# Mutating a helical minibinder against a Corynebacterium GntR-type protein

The surface covered by this binder had two parts: a loop near the target's N-terminus, rich in hydrophobic side chains, and the end of a helix with the loop that follows it. Each part offered a phenylalanine, an acidic residue and backbone groups available for hydrogen bonding. The target was an HTH gntR-type domain-containing protein from Corynebacterium.

Target sequence: MPIIVDPFSTTPIFTQLHDSIVKAIASGELAPGTKLNSVRMVAAEFGINPATVKKAYDLLQEEGVVVTHPREGTVVARPTRATAVQRKAIAAQVETALALGKAQGMTPAQLASACSSVLASFSAS

Starting binder, 63 residues: MITLREIARAYYRALFRYLRRLLRRARGNPRAYERVLRIYRRVSRRFNRLMRRIERAERRAAQ

A model of the two together, with the target as the first chain:
């Protein structure tokens, strides 16, 4: 499982873990039904607090992108149709990101290009 | 004055940056990528262990 953690990033470690897994799922690197390494295994691999890894896994489960089973562990969920609540939440995040880019001086073409580049990186989706 | 913490952090910051570059270059080669990833994980464990040791020593010195 291709998780990396940068302890020098300004991004909290649990956010880095969460974002890495979400991106791997979106790109198809982690297919539906793939079993994630356990919280303990990930914590041991990077020498980090298991509570930090659990926080990331709990968020992923809350977002519906993974499912935790008693015997199977944490598994990538099969795709479902996004709910209206989920779509609205994503739209709000996109709005904030694009607003920041515009405020920093990005042109509409640059903003559109950034979005297109990201979507292209999810080619299997 | 440069502290042990600052020296260690500077060294590991550069090392992590270098290893991330190697991971990017190895993306098309799963075996090479896995080898570099194992190194990255080992370096991460060493760094976190070192930071905990430094933190304990700094706490003792402040007592």
């Amino acid at each position: 499982m291709p998780i990396i953690v940068d302890p020098f990033s300004t991004t909290p470690i649990f956010t880095q873990l969460h974002d890495s897994i979400v991106k791997a799922i979106a790109s198809g690197e982690l297919a539906p039904g793939t079993k994630l390494n356990s919280v303990r295994m990930v914590a041991a691999e990077f020498g980090i607090n298991p509570a930090t890894v659990k926080k990331a896994y709990d968020l992923l489960q809350e977002e519906g992108v993974v499912v935790t089973h008693p015997r199977e562990g944490t598994v990538v969920a099969r795709p479902t149709r996004a709910t209206a609540v989920q779509r609205k939440a994503i739209a709000a995040q996109v709005e904030t990101a694009l607003a920041l880019g515009k405020a920093q001086g990005m042109t509409p073409a640059q903003l559109a290009s950034a979005c297109s580049s990201v979507l292209a990186s999810f080619s299997a989706s | 004055m440069i502290t042990l913490r600052e020296i260690a952090r500077a060294y590991y910051r550069a090392l992590f940056r270098y290893l991330r570059r190697l991971l990017r270059r190895a993306r098309g080669n799963p075996r090479a990528y896995e080898r570099v990833l194992r190194i990255y994980r080992r370096v991460s464990r060493r760094f976190n262990r070192l930071m905990r040791r430094i933190e304990r020593a700094e706490r003792r010195a402040a007592q």

All structures and changes in binding described here were computed, not measured.

In the starting model, the binder's first helix surrounded target Phe8 with Arg9, Tyr12, Arg13 and Phe16, while Arg20 formed a salt bridge with target Asp6. The second helix spanned both parts of the site. Each trial mutated the incumbent, meaning the best design so far. Residues below belong to the binder unless marked as the target's.

## Trial 1: Arg13 to Glu, Ser44 to Val

Changing Arg13 to Glu and Ser44 to Val lowered predicted affinity. Arg13 had rested against target Phe8, and Ser44 had hydrogen-bonded to the backbone of target Phe46. The variant could not be placed reliably on the target, so there were no new contacts to show which mutation mattered.

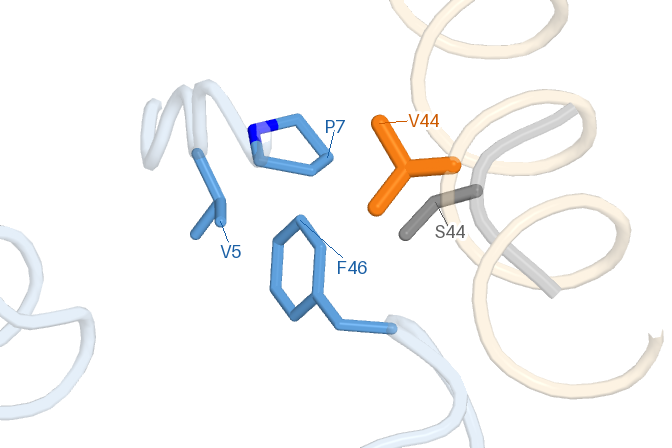
Ser44 to Val near target Val5, Pro7 and Phe46, with the old side chain gray, the new one orange and target residues blue. Dashes in these pictures mark polar contacts in a single prediction; a bond that most other predictions lack is treated as absent in the text.

## Trial 2: Arg13 to Ile, Tyr33 to Val, Tyr40 to Ile

With Arg13 to Ile, Tyr33 to Val and Tyr40 to Ile, predicted binding was much weaker, and no dependable complex emerged. Tyr40 had lain against target Ile4, Val5 and Phe46 and hydrogen-bonded to the backbone of that valine. Isoleucine has neither the reach nor the hydroxyl, making this mutation a plausible but unproven cause.

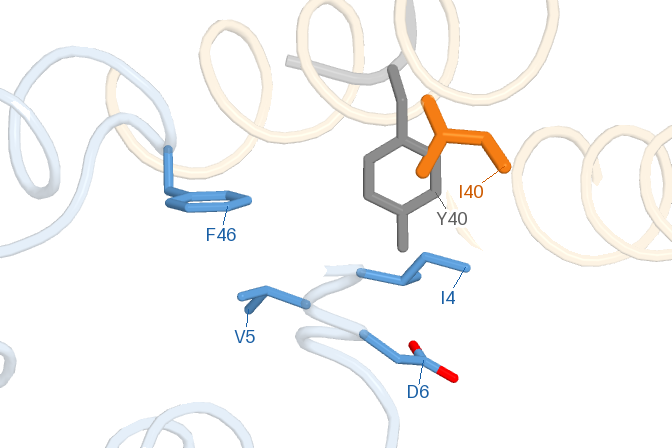
Tyr40 to Ile beside target Ile4, Val5, Asp6 and Phe46.

## Trial 3: Arg13 to Trp, Phe47 to Gln, Asn48 to Glu

Arg13 to Trp, Phe47 to Gln and Asn48 to Glu made the design far less likely to bind, by the model. Phe47 had covered target Pro7 and Phe8, while Asn48 had hydrogen-bonded to the backbone of target Phe46 and Gly47. The new arrangement was uncertain, but losing both a hydrophobic ring and an amide donor may have been costly.

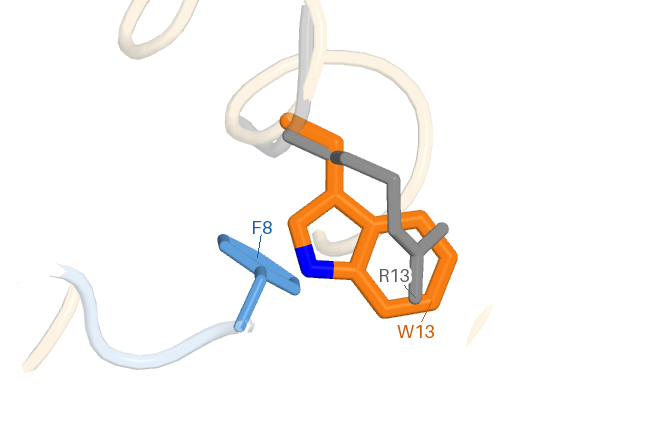
Arg13 to Trp near target Phe8, with the variant laid onto the earlier design's pose.

## Trial 4: Leu37 to Tyr, Ser44 to Val

Leu37 to Tyr with Ser44 to Val gave higher predicted affinity, and the pair entered the incumbent. Leu37 had only grazed the target's N-terminus. Tyr37 lay against target Met1, Ile3 and Ile4 and hydrogen-bonded to the backbone of the first two. Val44 kept contact with target Phe46 but gave up the serine's hydrogen bond.

Elsewhere, Arg20 stopped packing against target Asp6, Leu23 left target Ile4, and Arg41 lost its hydrogen bond to target Met1. The tyrosine's new contacts may have outweighed these losses, though a nonpolar valine beside a phenylalanine could also have helped.

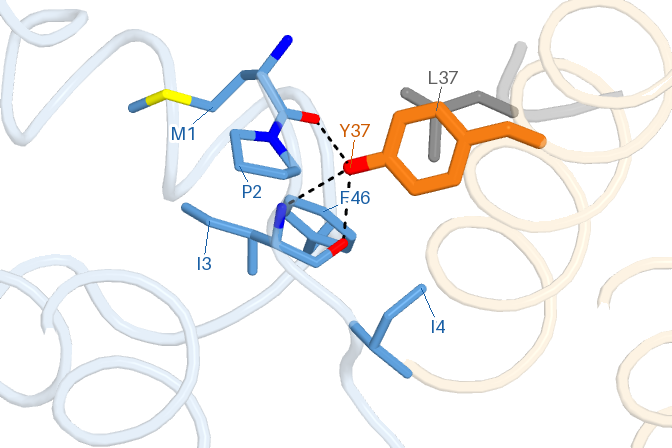
Leu37 to Tyr among target Met1, Pro2, Ile3, Ile4 and Phe46.

## Trial 5: Arg13 to Glu, Arg49 to Gln, Arg52 to Ala

Replacing three arginines, Arg13 to Glu, Arg49 to Gln and Arg52 to Ala, weakened predicted binding. Glu13 still touched target Phe8, and Arg49 had only brushed target Ala44, but Ala52 lost a hydrogen bond to the backbone of target Gly47. That loss, or reduced positive charge near an acidic site, could explain the result.

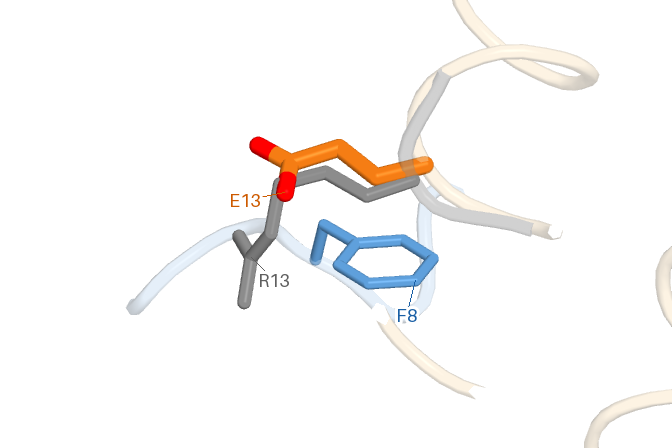
Arg13 to Glu next to target Phe8.

## Trial 6: Arg9 to Glu, Phe16 to Tyr, Tyr37 to Glu

After Arg9 to Glu, Phe16 to Tyr and Tyr37 to Glu, predicted affinity was far lower. The model found no trustworthy placement. Arg9 and Phe16 had flanked target Phe8, and Tyr37 had covered the target's N-terminal residues, so the added carboxylates and hydroxyl may have been poor partners for these nonpolar surfaces.

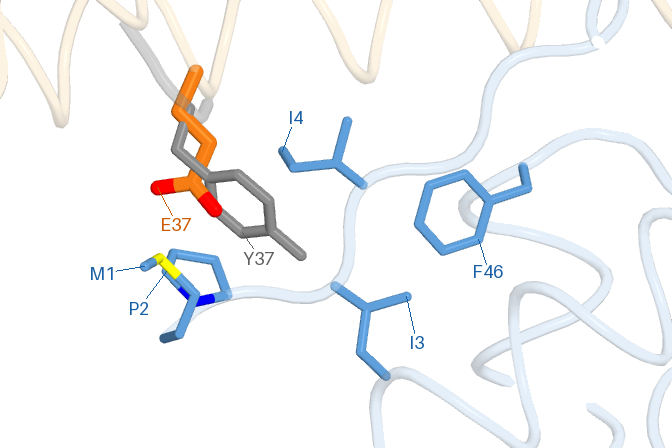
Tyr37 to Glu with target Met1, Pro2, Ile3, Ile4 and Phe46.

## Trial 7: Ile2 to Pro, Arg41 to Lys, Arg49 to Leu

Ile2 to Pro, Arg41 to Lys and Arg49 to Leu strengthened predicted binding and were carried forward. Like the arginine before it, Lys41 formed a salt bridge with target Glu45 and touched target Phe46. Neither Pro2 nor Leu49 held a lasting contact. Val44 now reached target Pro7, but otherwise the contacts did little to explain the gain.

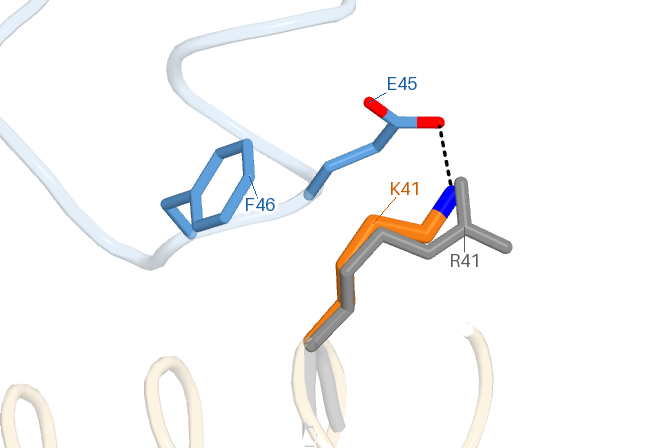
Arg41 to Lys beside target Glu45 and Phe46.

## Trial 8: Arg13 to Tyr, Val44 to Thr

The variant with Arg13 to Tyr and Val44 to Thr was less likely to bind, by the model. Both positions kept their partners: target Phe8 for Tyr13, and target Pro7 and Phe46 for Thr44. Threonine resembles valine with one methyl exchanged for a hydroxyl, which may have been unfavorable between nonpolar rings, although its effect was not isolated.

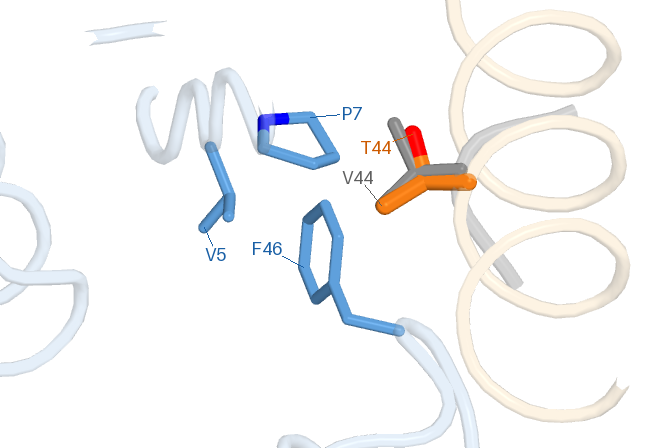
Val44 to Thr near target Val5, Pro7 and Phe46.

## Trial 9: Tyr33 to Trp, Phe47 to Tyr

Tyr33 to Trp and Phe47 to Tyr left predicted affinity about the same, so the incumbent stayed. Tyr33 had skimmed target Ile4, whereas Trp33 settled against target Pro2. Tyr47 covered target Pro7 and Phe8 just as phenylalanine had, suggesting that this position could accommodate a hydroxyl on its ring.

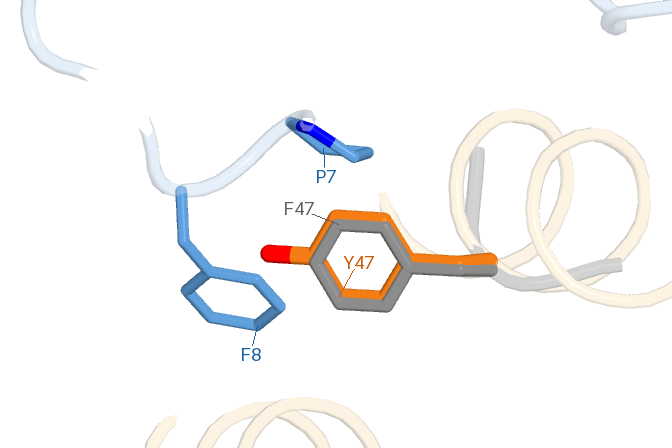
Phe47 to Tyr with target Pro7 and Phe8.

## Trial 10: Phe16 to Leu, Lys41 to Gln, Phe47 to Tyr

Together, Phe16 to Leu, Lys41 to Gln and Phe47 to Tyr raised predicted affinity, giving a new incumbent. Leu16 and Tyr47 preserved the contacts with target Pro7 and Phe8. Gln41 exchanged the salt bridge to target Glu45 for a hydrogen bond and close packing, and Arg20 again leaned on target Asp6. A snugger fit may have been responsible, but no single mutation could be credited.

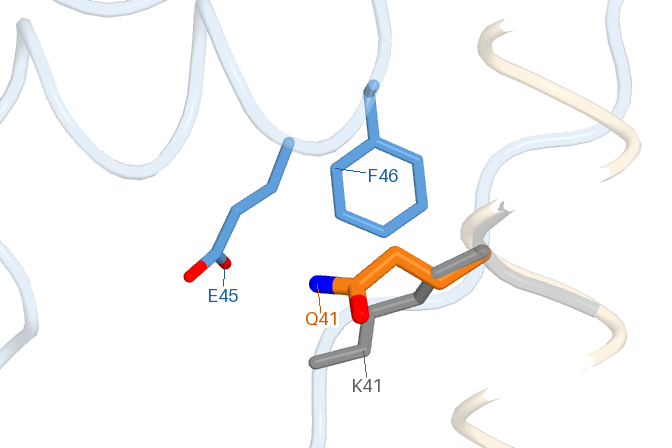
Lys41 to Gln next to target Glu45 and Phe46.

## Trial 11: Arg13 to Lys, Gln41 to Arg, Val43 to Ala

With Arg13 to Lys, Gln41 to Arg and Val43 to Ala, predicted binding was stronger, and all three were kept. Lys13 stayed on target Phe8 and retained the positive charge. Arg41 lay against target Glu45 and Phe46 without the glutamine's hydrogen bond, and position 43 had no stable contact before or after. These contacts did not account for the improvement.

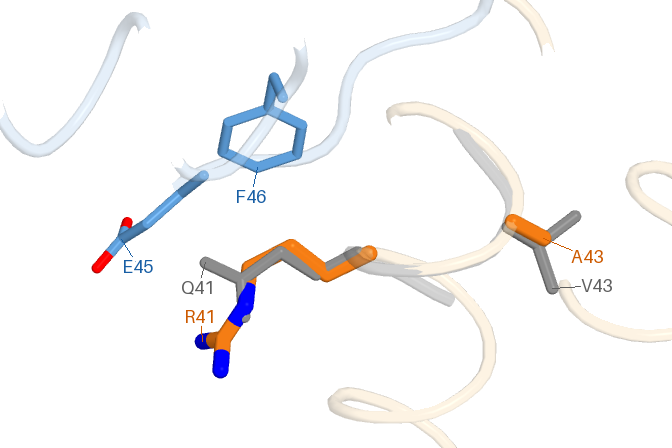
Gln41 to Arg and Val43 to Ala, with target Glu45 and Phe46.

## Trial 12: Tyr33 to Phe, Arg41 to Tyr, Tyr47 to Arg

Tyr33 to Phe, Arg41 to Tyr and Tyr47 to Arg sharply lowered predicted affinity, and the binder's position became uncertain. A charged chain had replaced the ring covering target Pro7 and Phe8, while a bulky ring had replaced the flexible chain beside target Glu45. Either could have spoiled the fit.

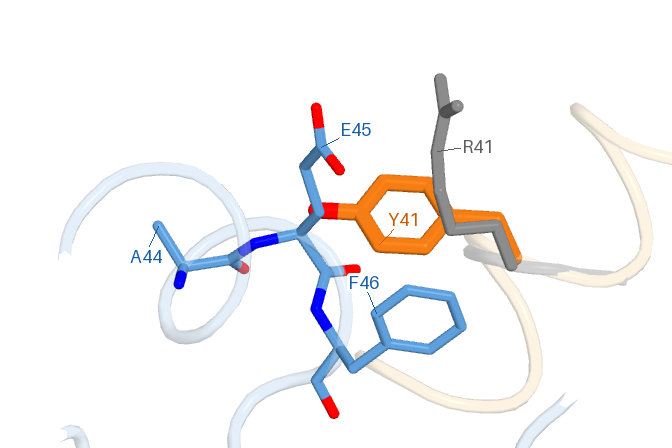
Arg41 to Tyr near target Ala44, Glu45 and Phe46, with the variant superimposed on the earlier design's pose.

## Trial 13: Leu16 to Ala, Arg21 to Ala, Ala43 to Val

Combining Leu16 to Ala, Arg21 to Ala and Ala43 to Val gave weaker predicted binding. Of the three positions, only 16 steadily touched the target. Alanine there still met target Phe8 but fell short of target Pro7, a likely cost even though Arg41 gained a salt bridge with target Glu45.

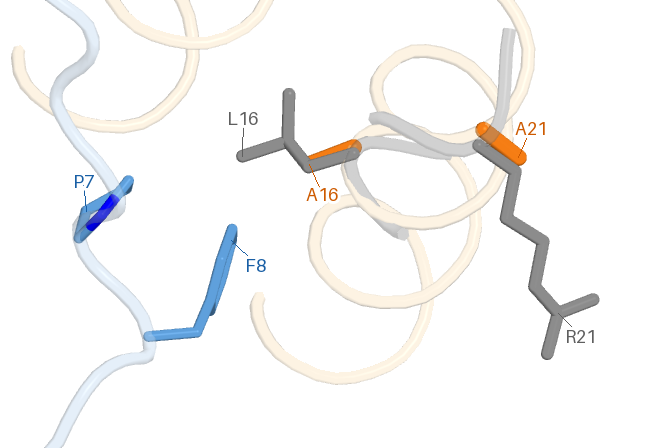
Leu16 to Ala and Arg21 to Ala, with target Pro7 and Phe8.

## Trial 14: Ala14 to Pro, Leu16 to Ala, Tyr37 to Thr

A binder carrying Ala14 to Pro, Leu16 to Ala and Tyr37 to Thr was less likely to bind, by the model. Ala16 again missed target Pro7. Thr37 touched target Pro2 but lost the tyrosine's hold on target Ile3 and Ile4. Arg41 picked up contacts, including a hydrogen bond to the backbone of target Ile3, apparently without making up the difference. Proline may also have strained the first helix.

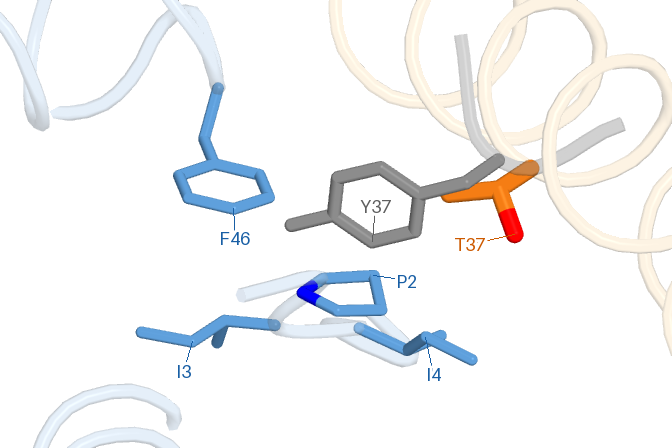
Tyr37 to Thr among target Pro2, Ile3, Ile4 and Phe46.

## Trial 15: Arg25 to Glu, Val44 to His, Arg46 to Gln

Arg25 to Glu, Val44 to His and Arg46 to Gln made predicted binding much weaker. Positions 25 and 46 had no lasting target contacts. His44 met target Val5, Pro7 and Phe46, as valine had, but Tyr37 lost its packing with target Ile4, and Tyr40 with target Val5. The larger, more polar histidine probably crowded this hydrophobic spot and displaced its neighbors.

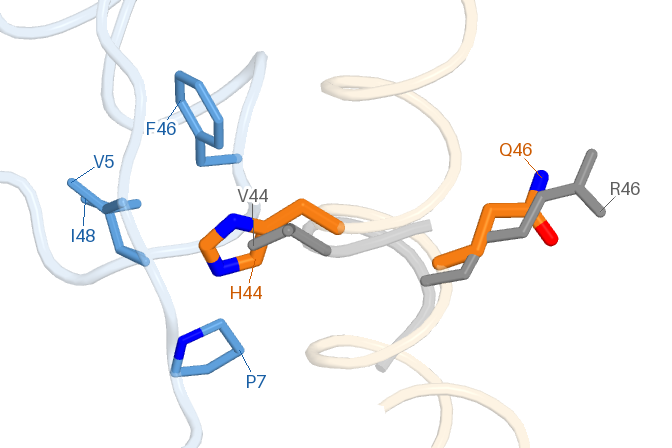
Val44 to His and Arg46 to Gln, with target Val5, Pro7, Phe46 and Ile48.

## Trial 16: Lys13 to Glu, Leu16 to Ala

For Lys13 to Glu with Leu16 to Ala, predicted affinity was lower. Both new residues touched target Phe8, and Tyr33 gained target Pro2, but position 16 once more lost target Pro7. Glu13 and Ala16 had each appeared only in variants predicted to bind more weakly, so charge reversal and lost packing both remained possible causes.

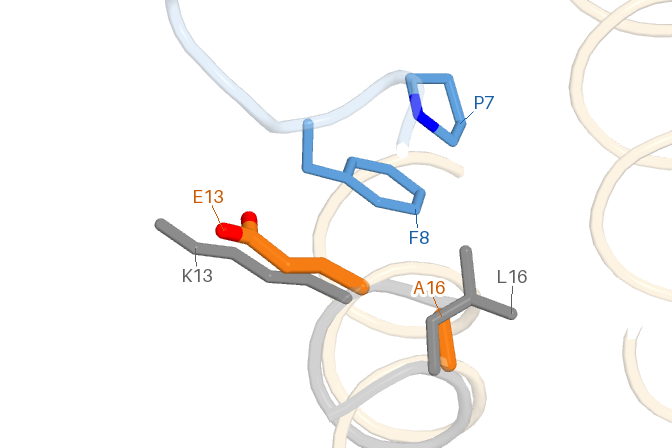
Leu16 to Ala and Lys13 to Glu beside target Pro7 and Phe8.

## Trial 17: Arg9 to Phe, Leu49 to Pro, Arg52 to Glu

Arg9 to Phe, Leu49 to Pro and Arg52 to Glu left the design far less likely to bind, by the model, with no reliable bound structure. Arg9 had bordered target Phe8, and Arg52 had hydrogen-bonded to the backbone of target Gly47 and touched target Ile48. Glutamate cannot replace arginine as a donor, and proline may have distorted the second helix.

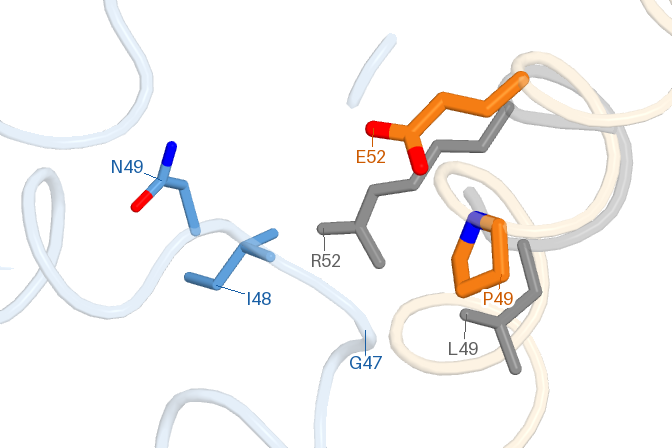
Arg52 to Glu and Leu49 to Pro near target Gly47, Ile48 and Asn49, with the variant laid onto the earlier design's pose.

## The resulting design

The incumbent from trial 11 was the best overall, with far higher predicted affinity than the start and a confidently modelled interface. It carried Ile2 to Pro, Arg13 to Lys, Phe16 to Leu, Leu37 to Tyr, Val43 to Ala, Ser44 to Val, Phe47 to Tyr and Arg49 to Leu. Position 41 had returned to arginine.

Final sequence: MPTLREIARAYYKALLRYLRRLLRRARGNPRAYERVYRIYRRAVRRYNLLMRRIERAERRAAQ

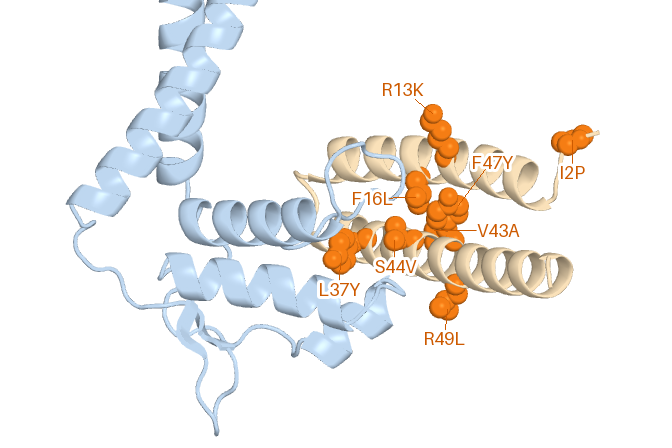
The whole final complex, with the target pale blue, the binder pale orange and side chains that differ from the start as orange spheres.

## What this target wants from a binder

Because mutations always came in groups, the preferences at single positions are inferences. Around target Pro7 and Phe8, the predictions favored nonpolar cover from Tyr12, leucine or phenylalanine at 16, and an aromatic ring at 47. Long basic side chains bordered this patch at 9 and 13, and Arg20 paired with target Asp6.

On the second helix, they favored tyrosines at 37 and 40, which combined packing with hydrogen bonds to the target's N-terminal backbone, and a compact, nonpolar valine at 44. Position 41 accepted arginine, lysine or glutamine, lying with Arg45 against target Glu45 and Phe46. Asn48 and Arg52 supplied hydrogen bonds to the backbone where the target's helix ended.

The predictions disfavored combinations that shortened 16 or the two tyrosines, put a polar or bulky residue at 44, removed the ring at 47, introduced glutamate at the interface, or placed proline within a helix.